Editing a nanobody against the tryptophan synthase alpha chain

The target was the tryptophan synthase alpha chain: MARISVAFEHRKAFIAFITGGDPDIETTEALIPQMAAAGADIIAIGIPFSDPIAEGIVIQQADERALRAGTTTDKLLDMVKRVRKKVTIPLVFMTYINPVFTYGTKHFFEKCAECGIDGVVIPDVPFEEREEVNGACVAAGIELITMIAPTSRERIDMISRYANGFLYCMSPLGVPEVRSKTIADLKEMINHIKEVSNIPCAISFGITTPEQAQEIATVSDGTIVGSAIVQLIAQNGKNCIEPVCQYVRKMKEAVASA

The starting nanobody was: EVQLVESGGGLVQAGGSLRLFCAASGFTVSSYPMAWLRQAPGKRREWVALILPSGDTYYADSVKDRFTISRDNAKNTVSLQMNSLKPEDTAIYFCARDDDLFSMLWGQGTQVTVSS

Structure prediction before any mutation:
């Protein structure tokens, strides 16, 4: 999509994640335009789910807060429609597959397009099983964002040729890792991707501080941060806007100076 | 090397107490969200306690007011004080570092068994 790819043109992108409806819909609605103004190049909005087995604990708590506040997929879609009137940067949903199936796959992506969502990340749909969901995404003009971790060259080549928007690059799960080696492995993977594709690569690994963001941005096309932002929301509740925006400004400045 | 090693598990009678310890190496525990999770036989892993870099703490409803997470920055450890233990608290308990969205560093776990 031209909108998602524009976020990476002539710049290192800062991608910010928040859980939709944490602490409530009204706060999320107010926060998104402010994060965009503070420098976020893409905003990923999590659809809260009661069984988010692939997420870290900070994000699981955010899901619980949003659900207790009454957040639903329909309320998030309506909120995005309102926010899109104020915000032009790419907006991406992050959701598990079951909420999509329950909503009706075709209908969900049609609503996403109507409301102004540009892409979707579905953590529990691996690349090899994406065909049905990707067909519905393409029909609605929604980009299905692919997650990738260091793997064989053949698999990197296959994923890179068929991926859209950007590649969500992450470390392998469940294994203790040395930070410098993990970064080196991610850099090597990105070098292989660039041999076969111009797709932007954004890294989500070990990023809390501006210094860490700058480090990761030197080996990628951008950075993805979620937990640190969601922590600020947990700490400040309805007063989270200024603390989050201060953090986003510092992180974007660091990413841009890479 | 980044590593988490749990200790302090064992067998305890219902109503008793245990304190679990998590020794971290290769990073500073106060710089990351740190958590305790548990997995009972045949069940999914569930989080039980979280401590943020700020020092703020959070608990699952099932353990609230019975369990206390804390950290010792000088020793680079995280601990879980478990009081008023119930048979349903029987599980393998894991220490975890919450890196971001889909990245968590795990320890090997320590068994807690609560007998009736």
């Amino acid at each position: 999509m031209a909108r998602i790819s524009v976020a990476f043109e002539h710049r290192k992108a800062f991608i910010a994640f928040i859980t939709g409806g944490d602490p409530d819909i009204e706060t999320t609605e107010a926060l998104i335009p402010q994060m965009a103004a503070a420098g976020a190049d893409i905003i990923a909005i999590g659809i809260p789910f009661s069984d988010p087995i692939a997420e870290g604990i900070v994000i699981q708590q955010a899901d619980e807060r949003a659900l207790r506040a009454g957040t639903t997929t329909d309320k998030l879609l309506d909120m995005v429609k309102r926010v899109r009137k104020k915000v032009t940067i790419p907006l991406v949903f992050m959701t598990y597959i079951n909420p999509v199936f329950t909503y009706g796959t075709k209908h969900f992506f049609e609503k996403c397009a109507e409301c102004g969502i540009d892409g979707v990340v579905i953590p529990d749909v691996p690349f090899e099983e994406r065909e049905e969901v990707n067909g519905a995404c393409v029909a609605a003009g929604i980009e299905l964002i692919t997650m990738i971790a260091p793997t064989s060259r053949e698999r990197i080549d296959m994923i890179s040729r068929y991926a859209n928007g950007f590649l969500y690059c992450m470390s392998p799960l469940g294994v203790p890792e040395v930070r410098s080696k993990t970064i080196a492995d991610l850099k090597e993977m990105i070098n292989h991707i660039k041999e076969v594709s111009n797709i932007p690569c954004a890294i989500s690994f070990g990023i809390t501080t501006p210094e860490q963001a700058q480090e990761i941005a030197t080996v990628s096309d951008g950075t993805i941060v979620g937990s640190a932002i969601v922590q600020l929301i947990a700490q400040n509740g309805k007063n989270c806007i200024e603390p989050v925006c201060q953090y986003v400004r510092k992180m974007k400045e660091a990413v841009a100076s890479a | 090397e980044v590593q988490l090693v749990e200790s302090g598990g064992g067998l305890v009678q219902a109503g008793g107490s245990l304190r679990l310890f998590c020794a971290a190496s290769g990073f500073t525990v106060s710089s990351y969200p740190m958590a305790w999770l548990r997995q009972a036989p045949g069940k999914r892993r569930e989080w039980v306690a979280l401590i943020l870099p700020s020092g703020d703490t959070y608990y699952a409803d099932s353990v609230k007011d019975r369990f206390t997470i804390s950290r010792d920055n000088a020793k680079n450890t995280v601990s879980l004080q478990m009081n008023s233990l119930k048979p349903e608290d029987t599980a393998i308990y894991f220490c975890a570092r919450d890196d971001d969205l889909f990245s968590m560093l795990w320890g090997q776990g320590t068994q807690v068994t609560v007998s009736s």

All structures and binding changes here were computed by a model, not measured.

The first design combined Y59R, D98L and L101T (numbering is sequential along each chain). The binder's Tyr59 grazed target Gln61. In the CDR3 loop, Asp98 hydrogen-bonded to the backbone of target Ile57 and Val58, while Leu101 lay against target Phe17, Ile59 and Gly226. The model suggested that these edits left affinity far lower than before. No reliable pose emerged, and they were dropped. Leucine cannot make aspartate's side-chain hydrogen bonds, and threonine offers less nonpolar surface than leucine, so either could have contributed.

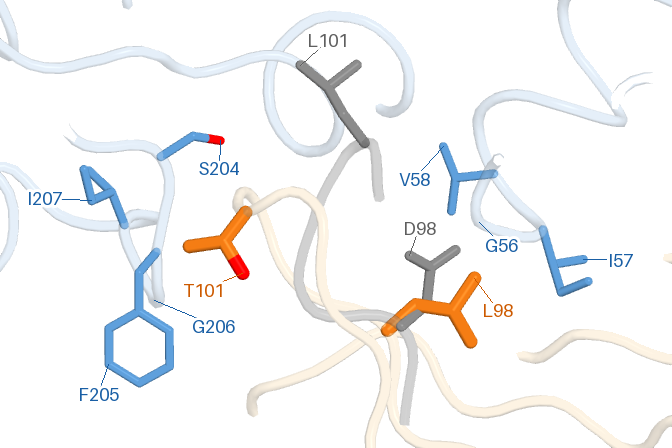
L101T and D98L are laid onto the earlier pose near target Gly56, Ile57, Val58 and Ser204, with old side chains gray, new ones orange and target residues blue. The close-ups each come from a single predicted structure, whose polar contacts are dashed; a bond that most other predictions lack is treated as absent in the text.

Next came L50F, at a CDR2 leucine that rested on target Ile57 and Val58. For this variant, the interface was predicted to bind far worse. The model could not place the binder with confidence, perhaps because a rigid ring was too bulky against this target helix. Leu50 stayed.

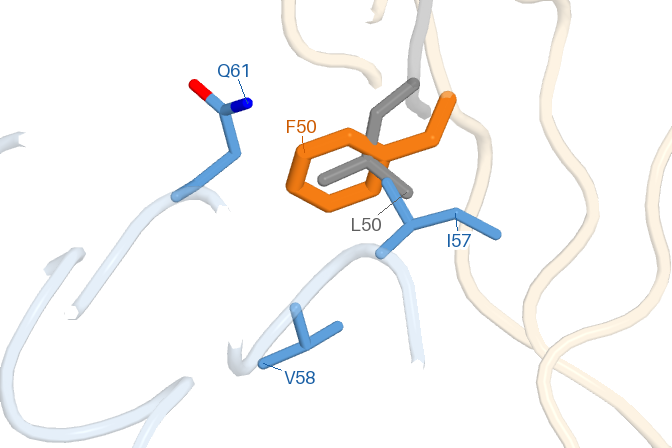
L50F is shown with target Ile57, Val58 and Gln61.

D56S changed a CDR2 aspartate that only brushed target Gln235. It seemed that this edit, placed in the best design so far, was inconsequential for predicted binding, and it was not adopted. Serine made the same glancing contact, suggesting that the charge mattered little here.

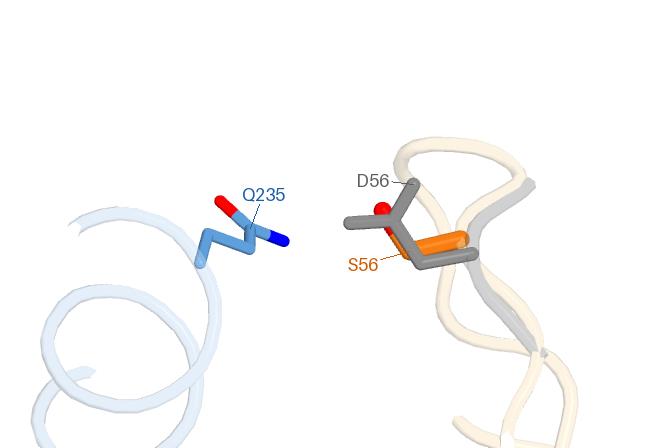
D56S is shown beside target Gln235.

D98H replaced only the binder aspartate that sat against target Gly56 and bonded to the backbone of Ile57 and Val58. The variant's predicted affinity decreased sharply, and no dependable pose was found. A small, negative carboxylate suits backbone NH groups at the start of a helix, and the larger, mostly neutral histidine probably could not take its place.

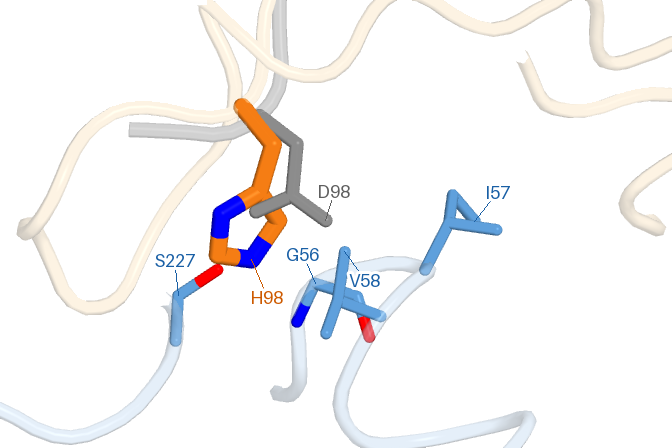
D98H is laid onto the earlier pose near target Gly56, Ile57, Val58 and Ser227.

Another design joined D98E, S103R and M104L. Alongside Asp98 and its backbone bonds, the binder's Ser103 skimmed target Ser171 and Leu173, and Met104 covered target Gly56 and Ile57. Our model suggested that the combination greatly hindered recognition of the target. The complex was too uncertain to interpret. Glutamate's extra length may have misplaced the carboxylate, though this design could not separate the edits.

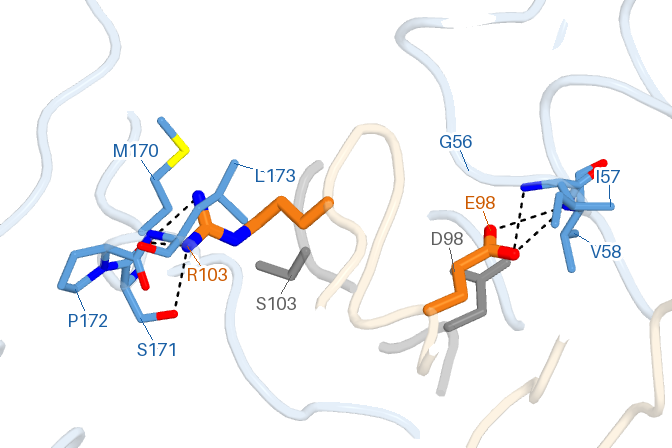
D98E and S103R are shown with target Gly56 to Val58 and Met170 to Leu173.

L52I, Y58F and F102L followed. The binder's Leu52 touched target Gln231, Tyr58 touched target Gln61, and Phe102 reached a pocket including target Met94, Pro123, Met147 and Tyr168. The model suggested that these edits left affinity about where it was, so the starting design remained in place. Ile52 added target Gln235, Phe58 kept Gln61, and Leu102 stayed in the pocket, losing target Ala54, Glu55 and Tyr168 but gaining Met170. Similar hydrophobic side chains seemed tolerated, although gains and losses may have cancelled.

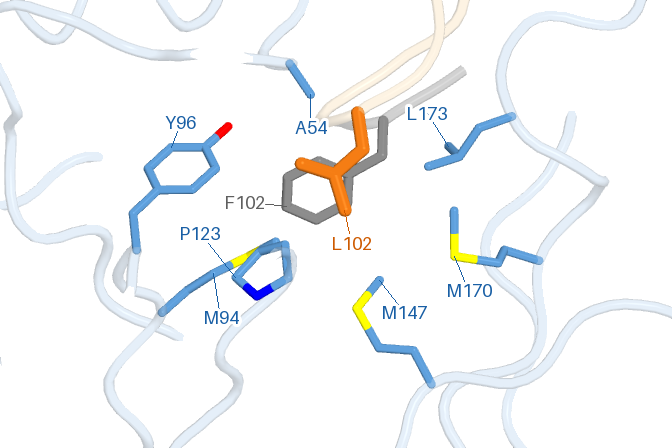
F102L is shown among target Met94, Pro123, Met147 and Met170.

The next design carried S54D, D98S and D99R. The binder's Ser54 hydrogen-bonded to target Gln235, Asp98 held the target helix backbone, and Asp99 had no consistent partner. For this variant, the interface was modelled to bind much worse, with no trustworthy pose. Losing Asp98 was again a plausible cause, since serine is shorter and uncharged, but the other edits changed charge too.

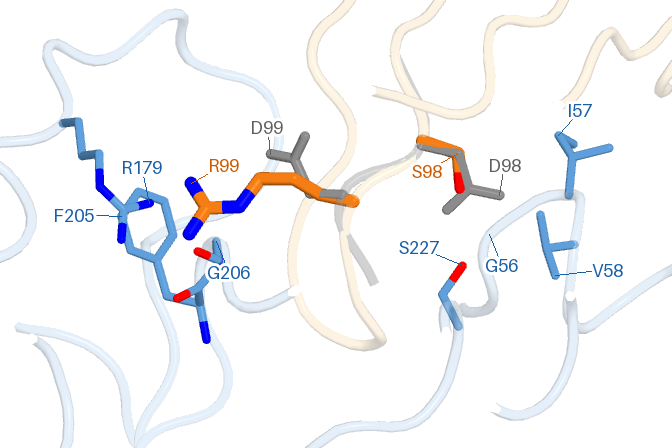
D98S and D99R are laid onto the earlier pose near target Gly56 to Val58, Arg179 and Gly206.

P33V altered the CDR1 proline that leaned on target Val58. Placed in the best design so far, it seemed strongly unfavorable to predicted binding. The model settled on no convincing arrangement. Valine is also nonpolar, so proline's compact shape or its restraint on the backbone was probably what mattered.

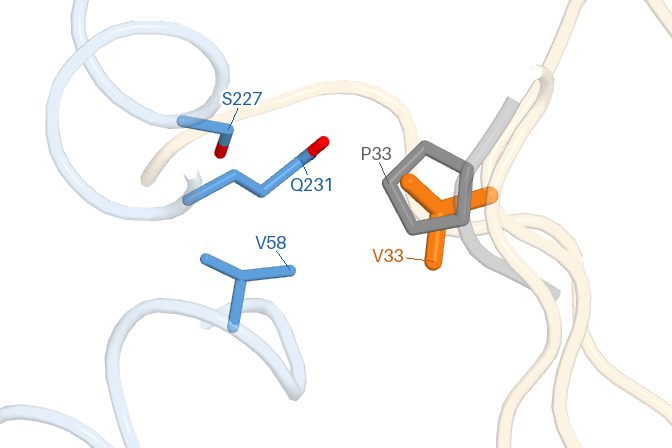
P33V is shown with target Val58, Ser227 and Gln231.

L101M changed the binder leucine lodged against target Phe17, Ile59 and Gly226. The variant's predicted affinity increased, and it became the best design so far. Met101 kept those contacts and the backbone hydrogen bond to target Gly56, while also reaching target Met94 and Tyr168. Elsewhere, binder Trp47 settled against target Glu64. A longer, flexible, unbranched side chain probably fitted this largely nonpolar pocket more fully.

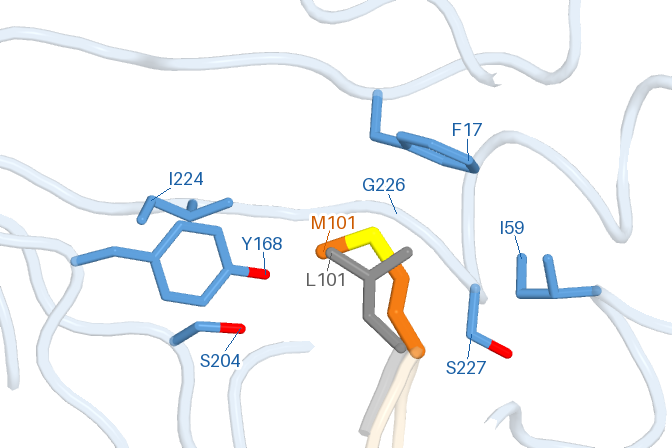
L101M is shown among target Phe17, Ile59, Tyr168 and Gly226.

Onto that design went S54K, Y58F and M104Y. The binder's Ser54 had bonded to target Gln235, Tyr58 had rested on target Gln61, and Met104 on target Gly56 and Ile57. Our model suggested that the edits enhanced recognition of the target, and all were carried forward. Lys54 only grazed Gln235, Phe58 added target Ala234, and Tyr104 kept Ile57. Removing the hydroxyl at binder position 58 may have suited the nonpolar alanine, but no edit could be credited alone.

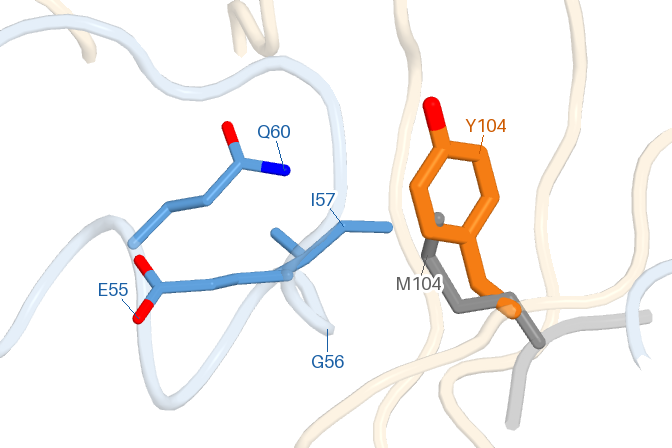
M104Y is shown with target Glu55, Gly56, Ile57 and Gln60.

Y104L then replaced the new tyrosine lying on target Ile57. The model suggested that this left affinity essentially unchanged, and Tyr104 stayed. Leucine also covered Ile57, while binder Asp56 gained a hydrogen bond to target Gln235 and binder Phe102 lost contact with target Tyr168. Position 104 apparently did not need an aromatic ring.

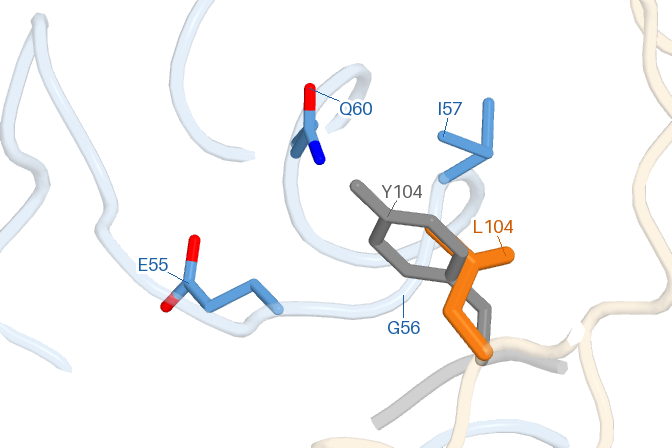
Y104L is shown with target Glu55, Gly56, Ile57 and Gln60.

K54S, F58Y and M101L restored starting residues. The binder's Lys54 had skimmed target Gln235, Phe58 had touched target Gln61 and Ala234, and Met101 had reached target Tyr168. For this variant, the interface was predicted to bind far worse, and the reversions were discarded. Ser54 regained its hydrogen bond, but Tyr58 had no lasting contact and Leu101 fell short of Tyr168. Despite some new CDR3 contacts, binder Trp47 lost target Glu64, and binder Asp61 lost its salt bridge to target Arg68. Together, those losses likely outweighed the gains.

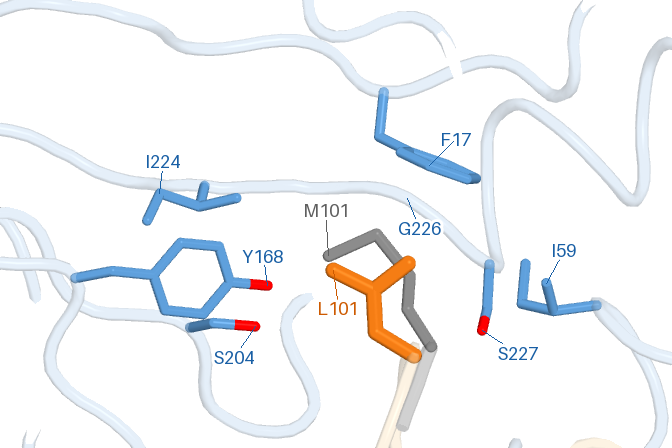
M101L is shown among target Phe17, Ile59, Tyr168 and Gly226.

D56S, D99E and S103R came next. The binder's Asp56 brushed target Gln235, Asp99 lacked a regular partner, and Ser103 lightly touched target Ala54, Gly56 and Leu173. In the best design so far, these edits seemed favorable to predicted binding, and all were kept. Glu99 and Arg103 both lay against Leu173, hydrogen-bonding to the backbone of target Gly174 and Ser171 respectively. Binder Val2 met target Pro176, and binder Gly26 and Thr28 bonded to target Glu177, though binder Leu50 lost target Ile57 and binder Asp100 lost target Ser204. Since D56S alone had been neutral earlier, the longer CDR3 side chains probably helped by reaching this target loop, with their separate shares unknown.

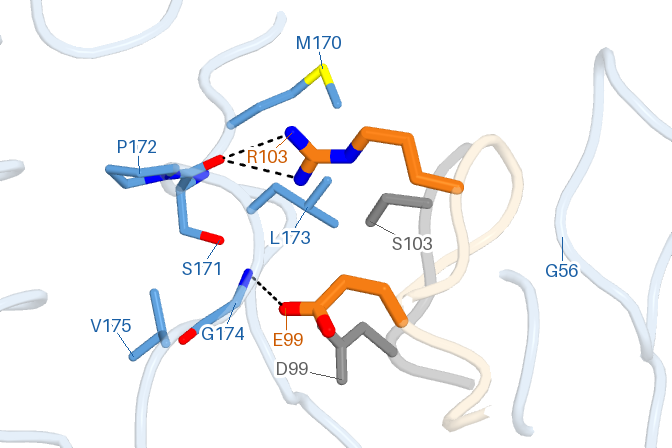
S103R and D99E are shown with target Gly56 and Met170 to Val175.

The following design combined F27I, L52G and Y104F. The binder's Phe27 grazed target Glu177, Leu52 lay across target Gln231 and Gln235, and Tyr104 covered target Ile57. The variant's computed affinity decreased steeply, leaving no reliable structure to inspect. Position 104 had already tolerated leucine, so the likelier causes were the missing side chain at 52 or a reshaped CDR1.

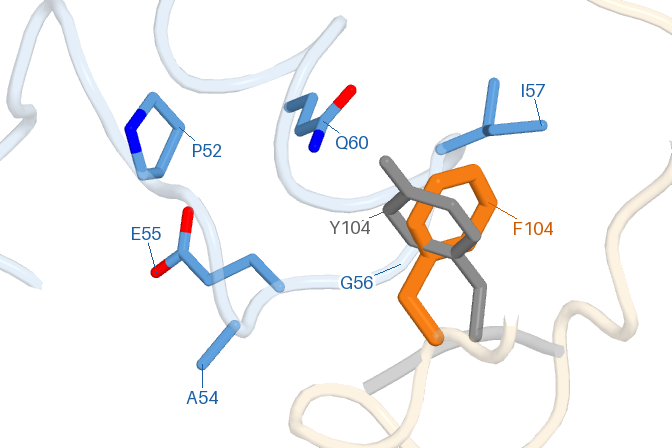
Y104F is shown with target Pro52, Ala54 to Ile57 and Gln60.

T28R, D100Q and L105S were tried together. The binder's Thr28 hydrogen-bonded to target Glu177, Asp100 just reached target Gly56, and Leu105 sat on target Leu173 and Gly174. Our model suggested that this set severely hindered recognition of the target, and the pose was uncertain. The edits at 28 and 105 may have loosened the hold on the target loop, although D100Q could not be excluded.

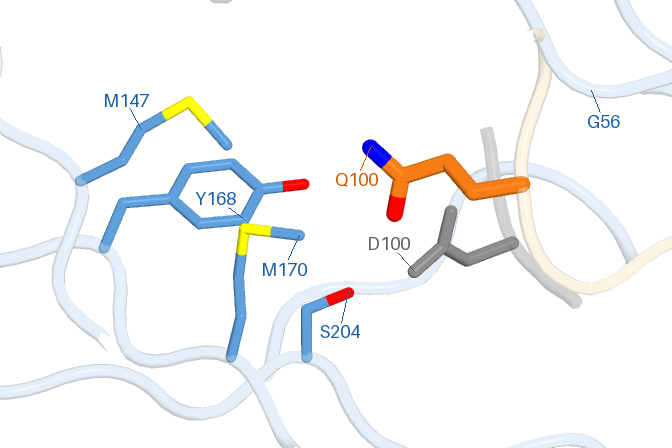
D100Q is laid onto the earlier pose near target Gly56, Tyr168, Met170 and Ser204.

L52F enlarged the binder leucine touching target Gln231 and Gln235. The model suggested that it left affinity much as before, and it was not adopted. Phe52 added target Ala234, and binder Leu50 picked up target Ile57 and Gln61. The contacts did not explain why this brought no gain.

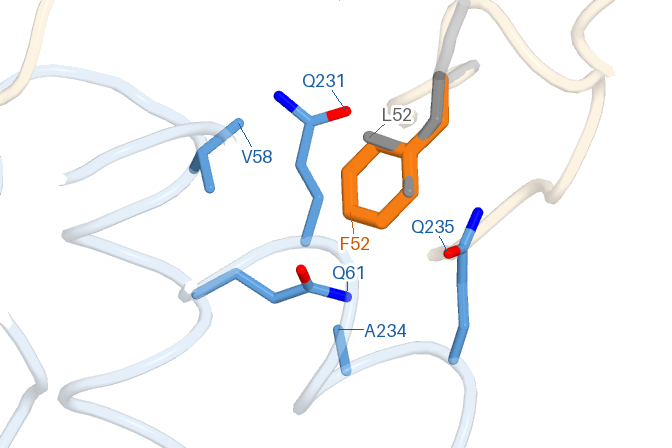
L52F is shown with target Gln231, Ala234 and Gln235.

Another design carried S31T, R97T and D98R. The binder's Ser31 skimmed target Glu177, Arg97 bonded to the backbone of target Val175, and Asp98 to that of target Ile57 and Val58. For this variant, the interface was predicted to bind far worse, with no credible pose. A positive arginine would be a poor partner for backbone NH groups, though losing Arg97 may also have mattered.

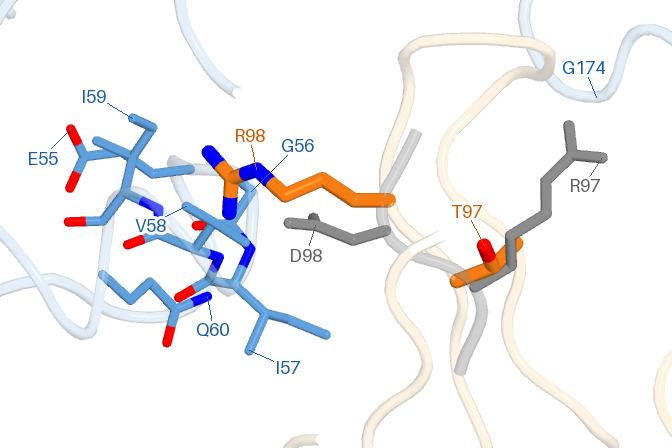
D98R and R97T are laid onto the earlier pose near target Glu55 to Gln60 and Gly174.

The best design overall carried S54K, D56S, Y58F, D99E, L101M, S103R and M104Y. It had a confidently modelled interface and was predicted to bind far better than the start.

Its sequence was: EVQLVESGGGLVQAGGSLRLFCAASGFTVSSYPMAWLRQAPGKRREWVALILPKGSTFYADSVKDRFTISRDNAKNTVSLQMNSLKPEDTAIYFCARDEDMFRYLWGQGTQVTVSS

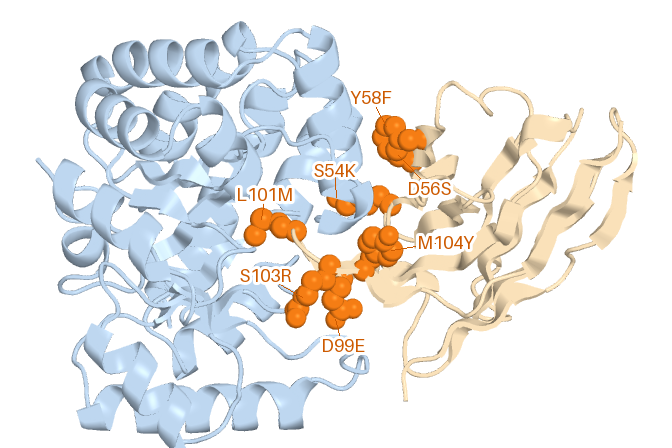
The whole final complex is shown with the target pale blue, the binder pale orange and the side chains that differ from the start as orange spheres.

The predictions favored a close fit around the target helix at Ile57 and Val58. Binder Asp98 bonded to its backbone, and every design replacing it fared far worse, though only histidine was tried alone. The binder's Pro33, Ala35, Leu37, Trp47, Leu50 and Tyr104 supplied nonpolar surface around that helix, with leucine serving about as well at 104. Further along, binder Trp47 and Asp61 made polar links to target Glu64 and Arg68.

In the pocket lined by target Phe17, Ile59, Met94 and Tyr168, the predictions favored hydrophobic side chains at binder positions 101 and 102, with methionine preferred to leucine at 101. Along the target loop from Ser171 to Glu177, they favored the design with long, hydrogen-bonding Glu99 and Arg103. Binder Phe58, against target Gln61 and Ala234, was favored as part of a set with Lys54 and Tyr104. Near target Gln235 there was more freedom, as binder position 52 accepted several large hydrophobic residues and 56 took aspartate or serine.

The clearest things to avoid in the binder were replacing Asp98, putting phenylalanine at 50 and exchanging Pro33 for valine. Shrinking the nonpolar side chains at 52, 101 or 105 also looked risky, though those warnings came only from combined edits.